Minibinder design against a Thiohalophilus response regulator receiver domain-containing protein

Target sequence: MSRAQTNHQGTLLILEKDEHTAYLLDYLLSREGYSVISTTDCEIASQLLAKIPPTSMIFLDVAFCSDGQCRFMDTLRHIPAWRDTPVLLLAEHYTMEDVSNGLQAGANDYIVQPFHHAELLKQIKRYSLKLHHA

Starting minibinder: PEWVKQLREQMKEGKDIRDTLYDFIDILYQQGIPVEPNGNPVVTLSELDRIDDLIDQGKEEEAKKALNEVLERFQ

Predicted structure:
């Protein structure tokens, strides 16, 4: 019964192109009591949408929105169960066109990297509380 | 590097060790220093987790010792 705290916060999905960043985000969020599923591979993330229940939130690297297309968001939006899942884009200052593409594809917000861990946690709590009301 | 000296100074000054650990984690993130769950990177997630657990247990001096050992890997 030692894992009860971890189960209370919900599950997060991270699609982040840089594997070391993905590991650190996984660590930070896991220490806060979230169950975390992370990958650097868009095809793996897309396959998971059919295999697991909707997570409480998704973090999406804007690198996956760079061709005026956001395949992951397109896949996500065609699955009714995932339609309302909050998506936070992980951006850099020089990727604001990709941010615009992701937001138009249905992402909810963005955060600019590199960020301090406290900024990430603040954003999650905003959307976790909001999701419980939905 | 200067950030190692700054983190060591924080620990000597008695600042909250969790703040120091998370400052270190932020630096790993910001500088792109390799971190992996296990294996042979500069820093592993397992040793970060161990330090965090020591802090949760109130073992502040053990946590400082462990963090200093990790910091020794940086010049």

All structures and binding effects described here are computed, and none has been measured.

1. Here's what Pro34→Gln/Leu48→Phe/Asp56→Tyr does to the starting binder: it sharply lowers predicted affinity. Originally, the binder's loop residue Pro34 rests on target His20, while in helix 3 Leu48 lies against target Tyr27 and Asp56 pairs with target Arg31. The mutant has no reliable docked arrangement. It gives up a rigid proline and a negative charge and adds bulky rings, any of which could be responsible. The starting design remains the incumbent.

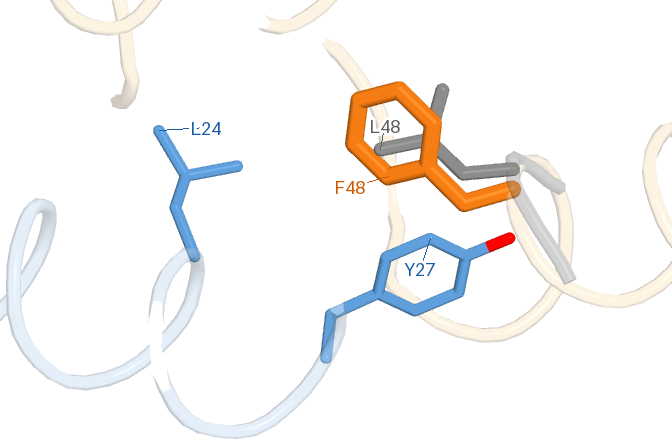
Leu48→Phe beside target Leu24 and Tyr27, with the old side chain gray, the new one orange and target residues blue. The close-ups each come from a single predicted structure, whose polar contacts are dashed; a bond that most other predictions lack is treated as absent in the text.

2. For Gln30→Glu/Pro41→Tyr/Asp52→Gly, predicted affinity is improved. Binder position 30 keeps its contact with target Pro114, and position 41 has no lasting contact before or after. In helix 3, Asp52 gives up a hydrogen bond to target Tyr27 and a salt bridge to Arg31, leaving a glycine that only grazes them.

Elsewhere, binder Leu21 gains contact with target Tyr27, and Tyr22 reaches target Arg31 and hydrogen-bonds to Glu32. Binder Arg18 no longer sits near the like-charged Arg31, while Ile25 and Leu45 lose target Leu28 and Tyr27, respectively. The binder seems to settle differently, though no one mutation can take the credit. This design becomes the incumbent.

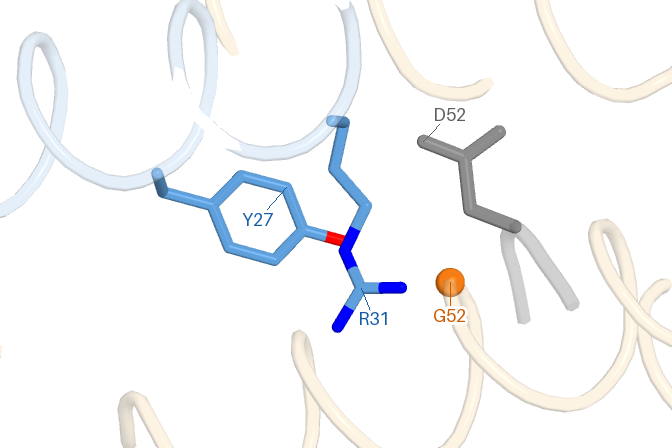
Asp52→Gly with target Tyr27 and Arg31.

3. With Ile25→Met, affinity for the target will probably decrease. In binder helix 2, Ile25 sits against target Leu24 and Tyr27. Methionine keeps Tyr27 but trades Leu24 for Leu28. Both side chains are hydrophobic, so shape is the likely issue: the compact, branched isoleucine may fit this patch better than a long, flexible chain. The incumbent stands.

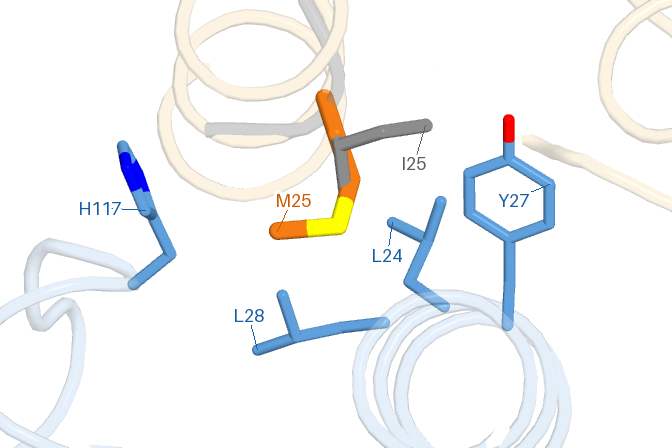
Ile25→Met among target Leu24, Tyr27, Leu28 and His117.

4. Tyr29→Lys/Glu36→Asn/Asp53→Glu lowers predicted affinity by a wide margin. Tyr29, in binder helix 2, touches target Thr21, Gln113, Pro114 and Phe115 and hydrogen-bonds to Gln113. Lysine instead lies against target Leu24 and Leu25, plausibly poor company for a charge. Binder position 36 is marginal before and after. The salt bridges from binder positions 53 and 49 to target Arg31 are lost, and binder Arg18 again approaches that arginine. With several plausible causes, blame cannot be assigned, and the incumbent is kept.

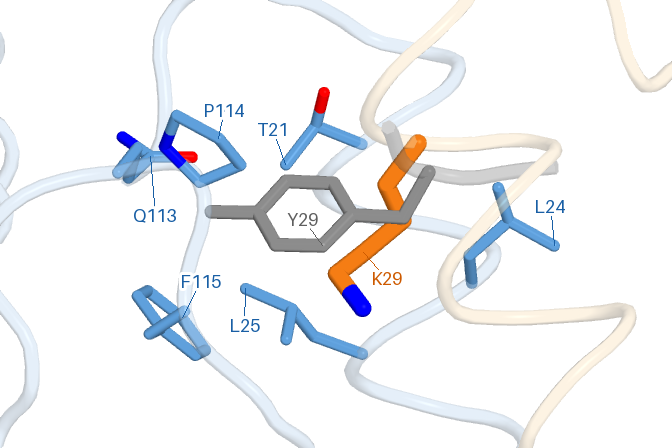
Tyr29→Lys with target Thr21, Leu24, Leu25, Gln113, Pro114 and Phe115.

5. For Leu21→Met, predicted affinity is essentially unaltered. Either side chain rests on target Tyr27 from binder helix 2, and the backbone of binder Gly52 picks up a hydrogen bond to the same tyrosine. The site appears to accept either hydrophobic shape. With no clear gain, the incumbent keeps its leucine.

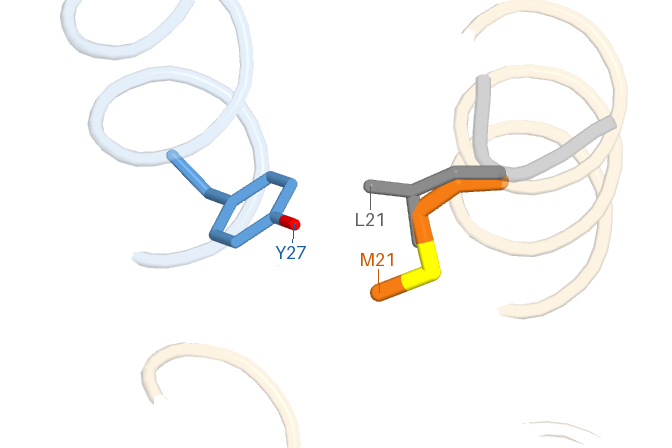
Leu21→Met next to target Tyr27.

6. If we make Val35→Asn, affinity will probably fall steeply. Val35, in the binder's loop, hydrogen-bonds through its backbone to target His20 and sets its side chain against target Leu24. The mutant cannot be placed with confidence. Asparagine has the same backbone groups, so the likelier trouble is a polar amide where valine offered a nonpolar surface. Val35 stays.

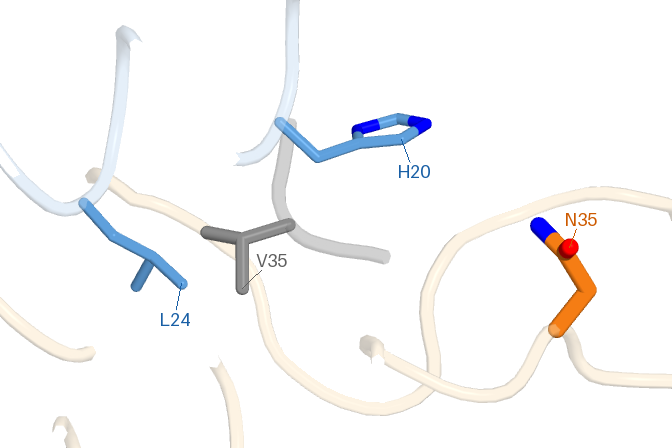
Val35→Asn with target His20 and Leu24.

7. Here's what Tyr22→Arg does: it lowers predicted affinity. From binder helix 2, Tyr22 spans target Leu28, Arg31, Glu32 and His117, with a hydrogen bond to Glu32. Arginine forms a salt bridge to Glu32 and keeps His117, but loses Leu28 and Arg31. Binder Asp49 and Asp53 also lose their salt bridges to Arg31. The new charge pair apparently cannot make up for the broad ring, so the incumbent holds.

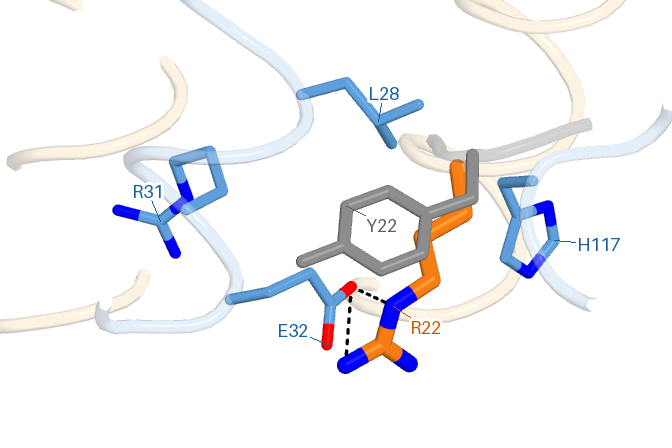
Tyr22→Arg among target Leu28, Arg31, Glu32 and His117.

8. With Pro34→Tyr, predicted affinity is badly compromised. The binder's proline rests on target His20, whereas tyrosine finds no stable contact with the target at all. Proline also restricts the backbone, and may hold this loop in a shape that presents its neighbor Val35 to the target. The mutation is dropped.

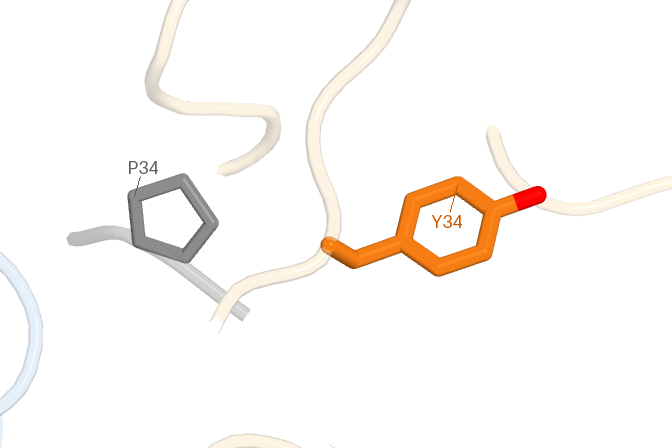
Close-up of Pro34→Tyr on the binder, with no target residues drawn.

9. Given Tyr22→Met, affinity is expected to decrease. Methionine preserves the contacts with target Leu28 and His117 but loses Arg31 and Glu32, including the hydrogen bond. Binder Ile25 shifts from target Leu24 to Leu28, and binder Asp49 and Asp53 again let go of Arg31. Arginine retains the polar partner at this site and methionine the hydrophobic one, which suggests that tyrosine is favored for serving both. The incumbent is unchanged.

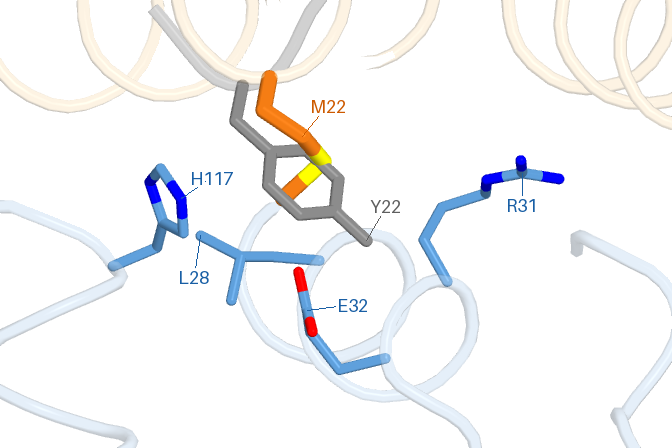
Tyr22→Met with target Leu28, Arg31, Glu32 and His117.

10. Tyr29→Lys/Gly52→Glu/Asp53→Glu greatly lowers predicted affinity, and no dependable pose emerges. The binder loses the ring that meets target Pro114 and Phe115, gains a long side chain facing target Tyr27 and Arg31, and lengthens an acid that pairs with Arg31. Lys29 and Glu53 also appear in design 4, which makes them suspects without separating their effects. We stay with the incumbent.

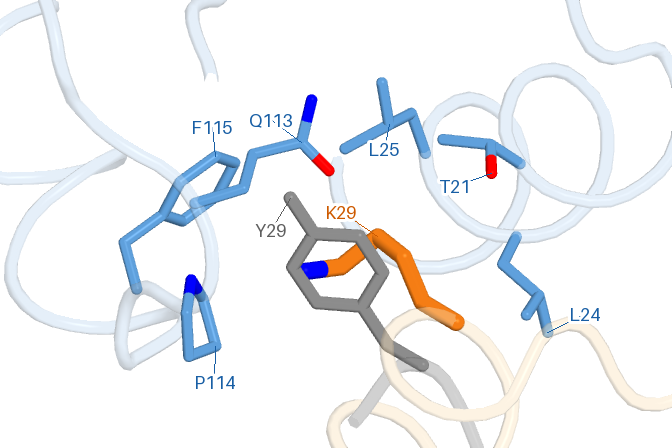
Tyr29→Lys near target Thr21, Leu24, Leu25, Gln113, Pro114 and Phe115.

11. For Tyr22→Phe/Leu45→Phe/Leu48→Asn, predicted affinity is severely compromised. Phe22 lacks the hydroxyl that lets the binder hydrogen-bond to target Glu32. In binder helix 3, Phe45 enlarges the residue resting on target Tyr23, and Asn48 replaces a leucine against target Tyr27 with a polar group. Each could hurt, but the complex is too uncertain to show which does. None is carried forward.

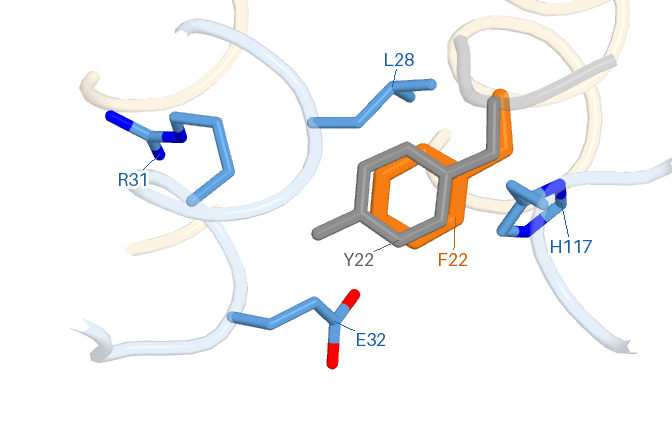
Tyr22→Phe beside target Leu28, Arg31, Glu32 and His117.

12. With Asp26→Asn/Pro34→Phe/Val35→Leu, affinity will probably drop a long way. Asp26, in binder helix 2, nestles against target His116 and His117 and hydrogen-bonds to both the side chain and backbone of His117. Asparagine removes its charge, while the other mutations enlarge the loop residues facing target His20 and Leu24. No trustworthy pose results. Since a ring at position 34 is costly alone in design 8, this says little about Asp26 itself. The incumbent stays.

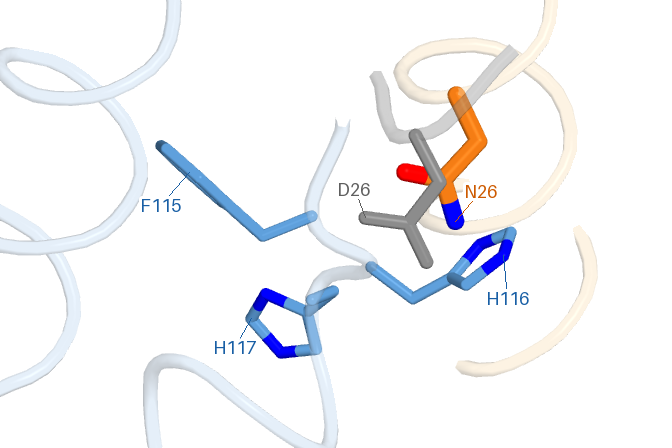
Asp26→Asn with target Phe115, His116 and His117.

13. Here's what Gly52→Ala does: it sharply lowers predicted affinity, leaving no convincing bound arrangement. Gly52 only brushes target Tyr27 and Arg31, so its contacts do not explain so large an effect from a methyl group. The incumbent's pose may need this close approach of helix 3, although the starting design accommodates aspartate here, so the site cannot simply be too small for any side chain. Glycine is retained.

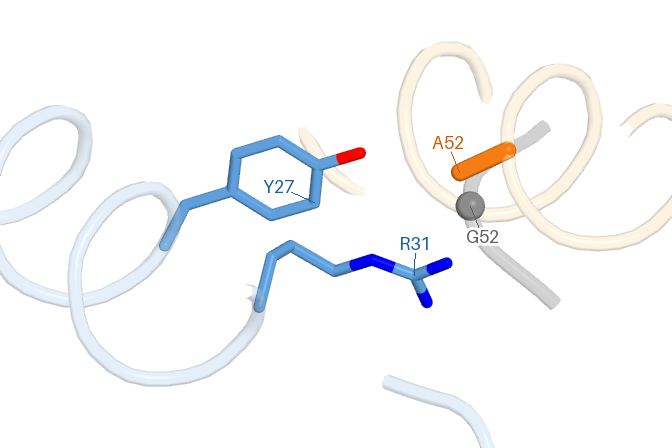
Gly52→Ala facing target Tyr27 and Arg31.

14. For Leu28→Thr on the binder, predicted affinity is heavily compromised. This helix 2 leucine lies against target Leu24, and the mutant has no well-defined pose. Threonine is shorter, more polar and branched next to the backbone, so it may both fall short of Leu24 and suit the helix less well. The incumbent is kept.

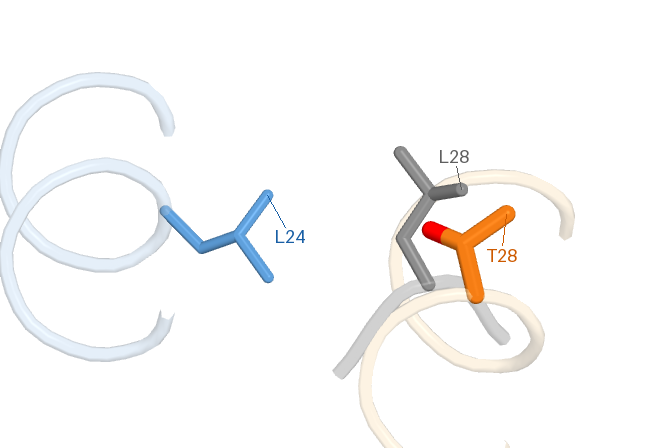
Binder Leu28→Thr opposite target Leu24.

15. If Leu48→Tyr is introduced, affinity is expected to decrease greatly. Binder Leu48 engages target Tyr27 through both packing and a backbone hydrogen bond, and with tyrosine the docking becomes unreliable. A large, rigid ring may disrupt that close fit. Phenylalanine and asparagine here also belong to poorly faring designs, but this one isolates the position. Leucine stays.

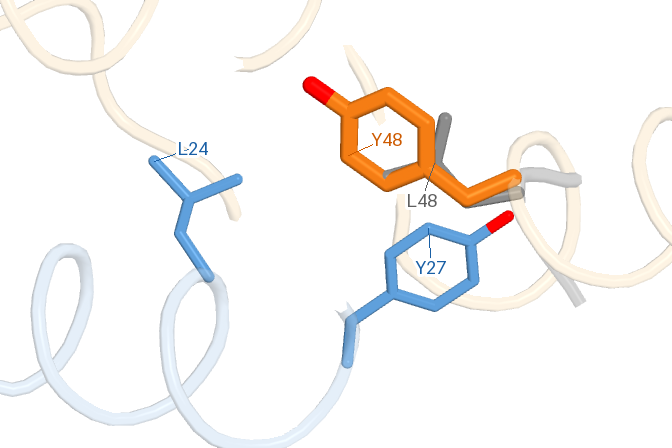
Leu48→Tyr near target Leu24 and Tyr27.

16. Leu28→Val/Leu45→Phe/Asp49→Ser lowers predicted affinity drastically. The binder now has a shorter side chain toward target Leu24, a bulkier one toward Tyr23, and no charge at position 49 to pair with Arg31. Valine resembles the threonine of design 14 in shape, hinting that leucine's reach matters, but without a credible pose the effects remain entangled. The incumbent holds.

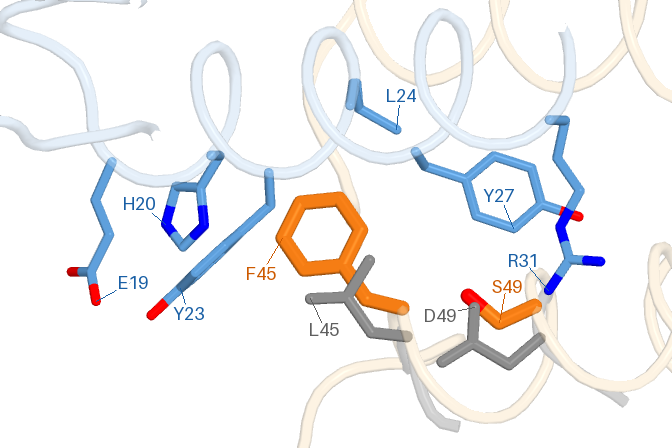
Leu45→Phe and Asp49→Ser with target residues including Tyr23, Tyr27 and Arg31.

17. With Tyr22→His, predicted affinity is strongly compromised, and the binder finds no settled position. Histidine is aromatic and can hydrogen-bond, but it is shorter and more polar than tyrosine, and perhaps cannot cover target Leu28 while reaching Glu32. Why it fares so much worse than arginine or methionine is unclear from the contacts. Tyr22 remains.

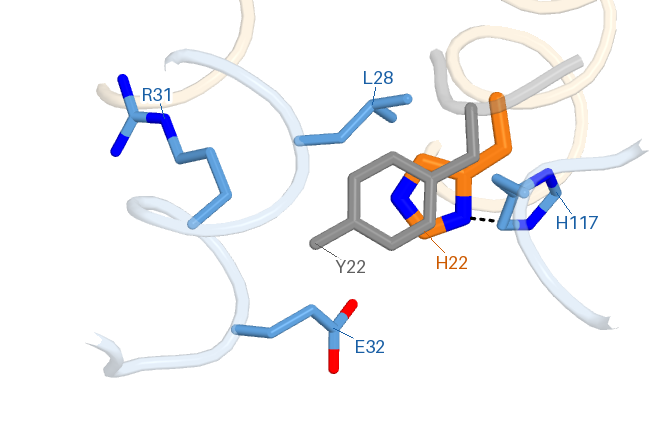
Tyr22→His among target Leu28, Arg31, Glu32 and His117.

18. Given Leu21→Met/Tyr29→Gln/Val35→Ile, affinity will probably plunge, and the modelled complex is too uncertain to read. Met21 is about neutral alone in design 5, so suspicion falls on the other mutations. Gln29 removes the binder's aromatic contact with target Pro114 and Phe115, and Ile35 adds bulk against target Leu24. Either could be responsible, and the incumbent is retained.

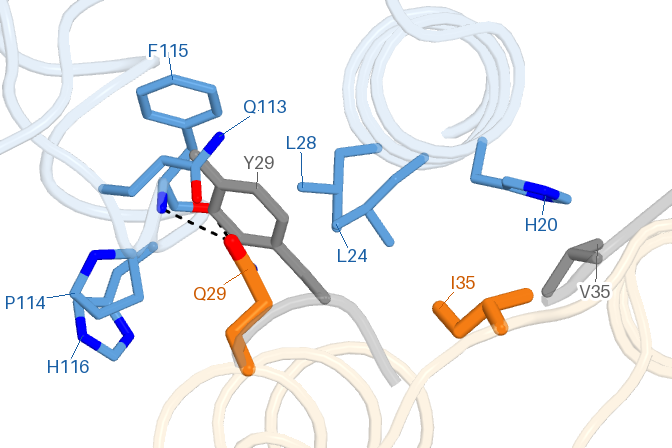
Tyr29→Gln and Val35→Ile with target residues including His20, Leu24, Pro114 and Phe115.

19. Here's what Tyr29→Phe does: it greatly raises predicted affinity. Without the hydroxyl, the binder's ring loses its hydrogen bond to target Gln113 and leaves Thr21 and Pro114. It keeps Phe115 and now lies against target Leu24 and Leu25. A wholly nonpolar ring probably seats better in this hydrophobic patch, which would also fit the poor showing of designs carrying lysine or glutamine here. The gain comes even though binder Leu21 loses target Tyr27, and binder Tyr22 and Asp49 lose Arg31. This design becomes the incumbent.

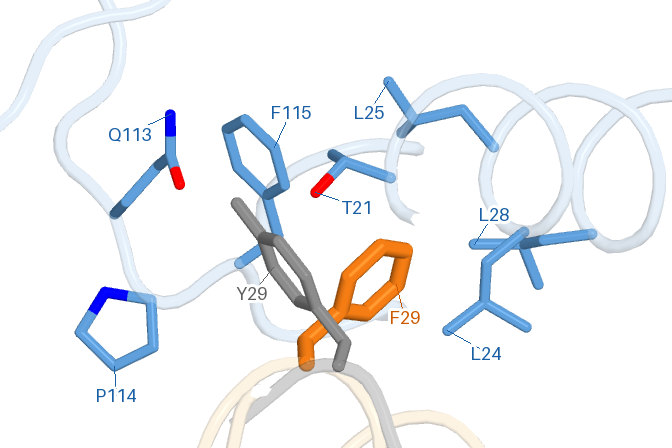
Tyr29→Phe with target residues including Leu24, Leu25, Gln113 and Phe115.

The best design overall is design 19, which carries Tyr29→Phe/Gln30→Glu/Pro41→Tyr/Asp52→Gly. It has a confidently modelled interface and is predicted to bind far better than the starting design.

Final sequence: PEWVKQLREQMKEGKDIRDTLYDFIDILFEQGIPVEPNGNYVVTLSELDRIGDLIDQGKEEEAKKALNEVLERFQ

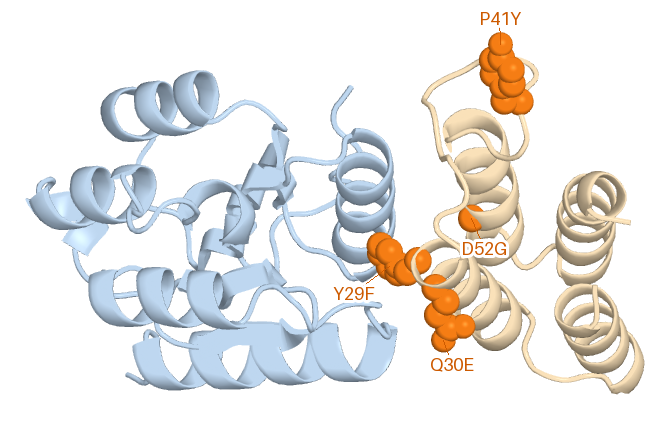
The final complex, with the target pale blue, the binder pale orange and side chains that differ from the start as orange spheres.

The predictions favor a binder that covers the target's hydrophobic helical face with closely fitted nonpolar side chains. In binder helix 2, that means phenylalanine at 29 against target Leu24, Leu25 and Phe115, supported by isoleucine at 25 and leucine at 28. The binder's loop does best with Pro34 and Val35 over target His20 and Leu24, and helix 3 with Leu48 against target Tyr27.

Around this core, the predictions favor tyrosine at binder position 22, where it both covers target Leu28 and hydrogen-bonds to Glu32, and glycine over alanine at 52, whose backbone hydrogen-bonds to target Arg31 in the final model. Binder Asp26 meets target His116 and His117, Asp56 pairs with Arg31, and Asp49 pairs with Arg3, though none of these acids is tested alone.

What the predictions disfavor is polar side chains at binder positions 28, 29 and 35, bulky rings at 34 and 48, methionine at 25, and replacements for Tyr22 that do only part of its job. Extra polar contacts are no guarantee of progress, since both predicted improvements give up a hydrogen bond at a mutated position.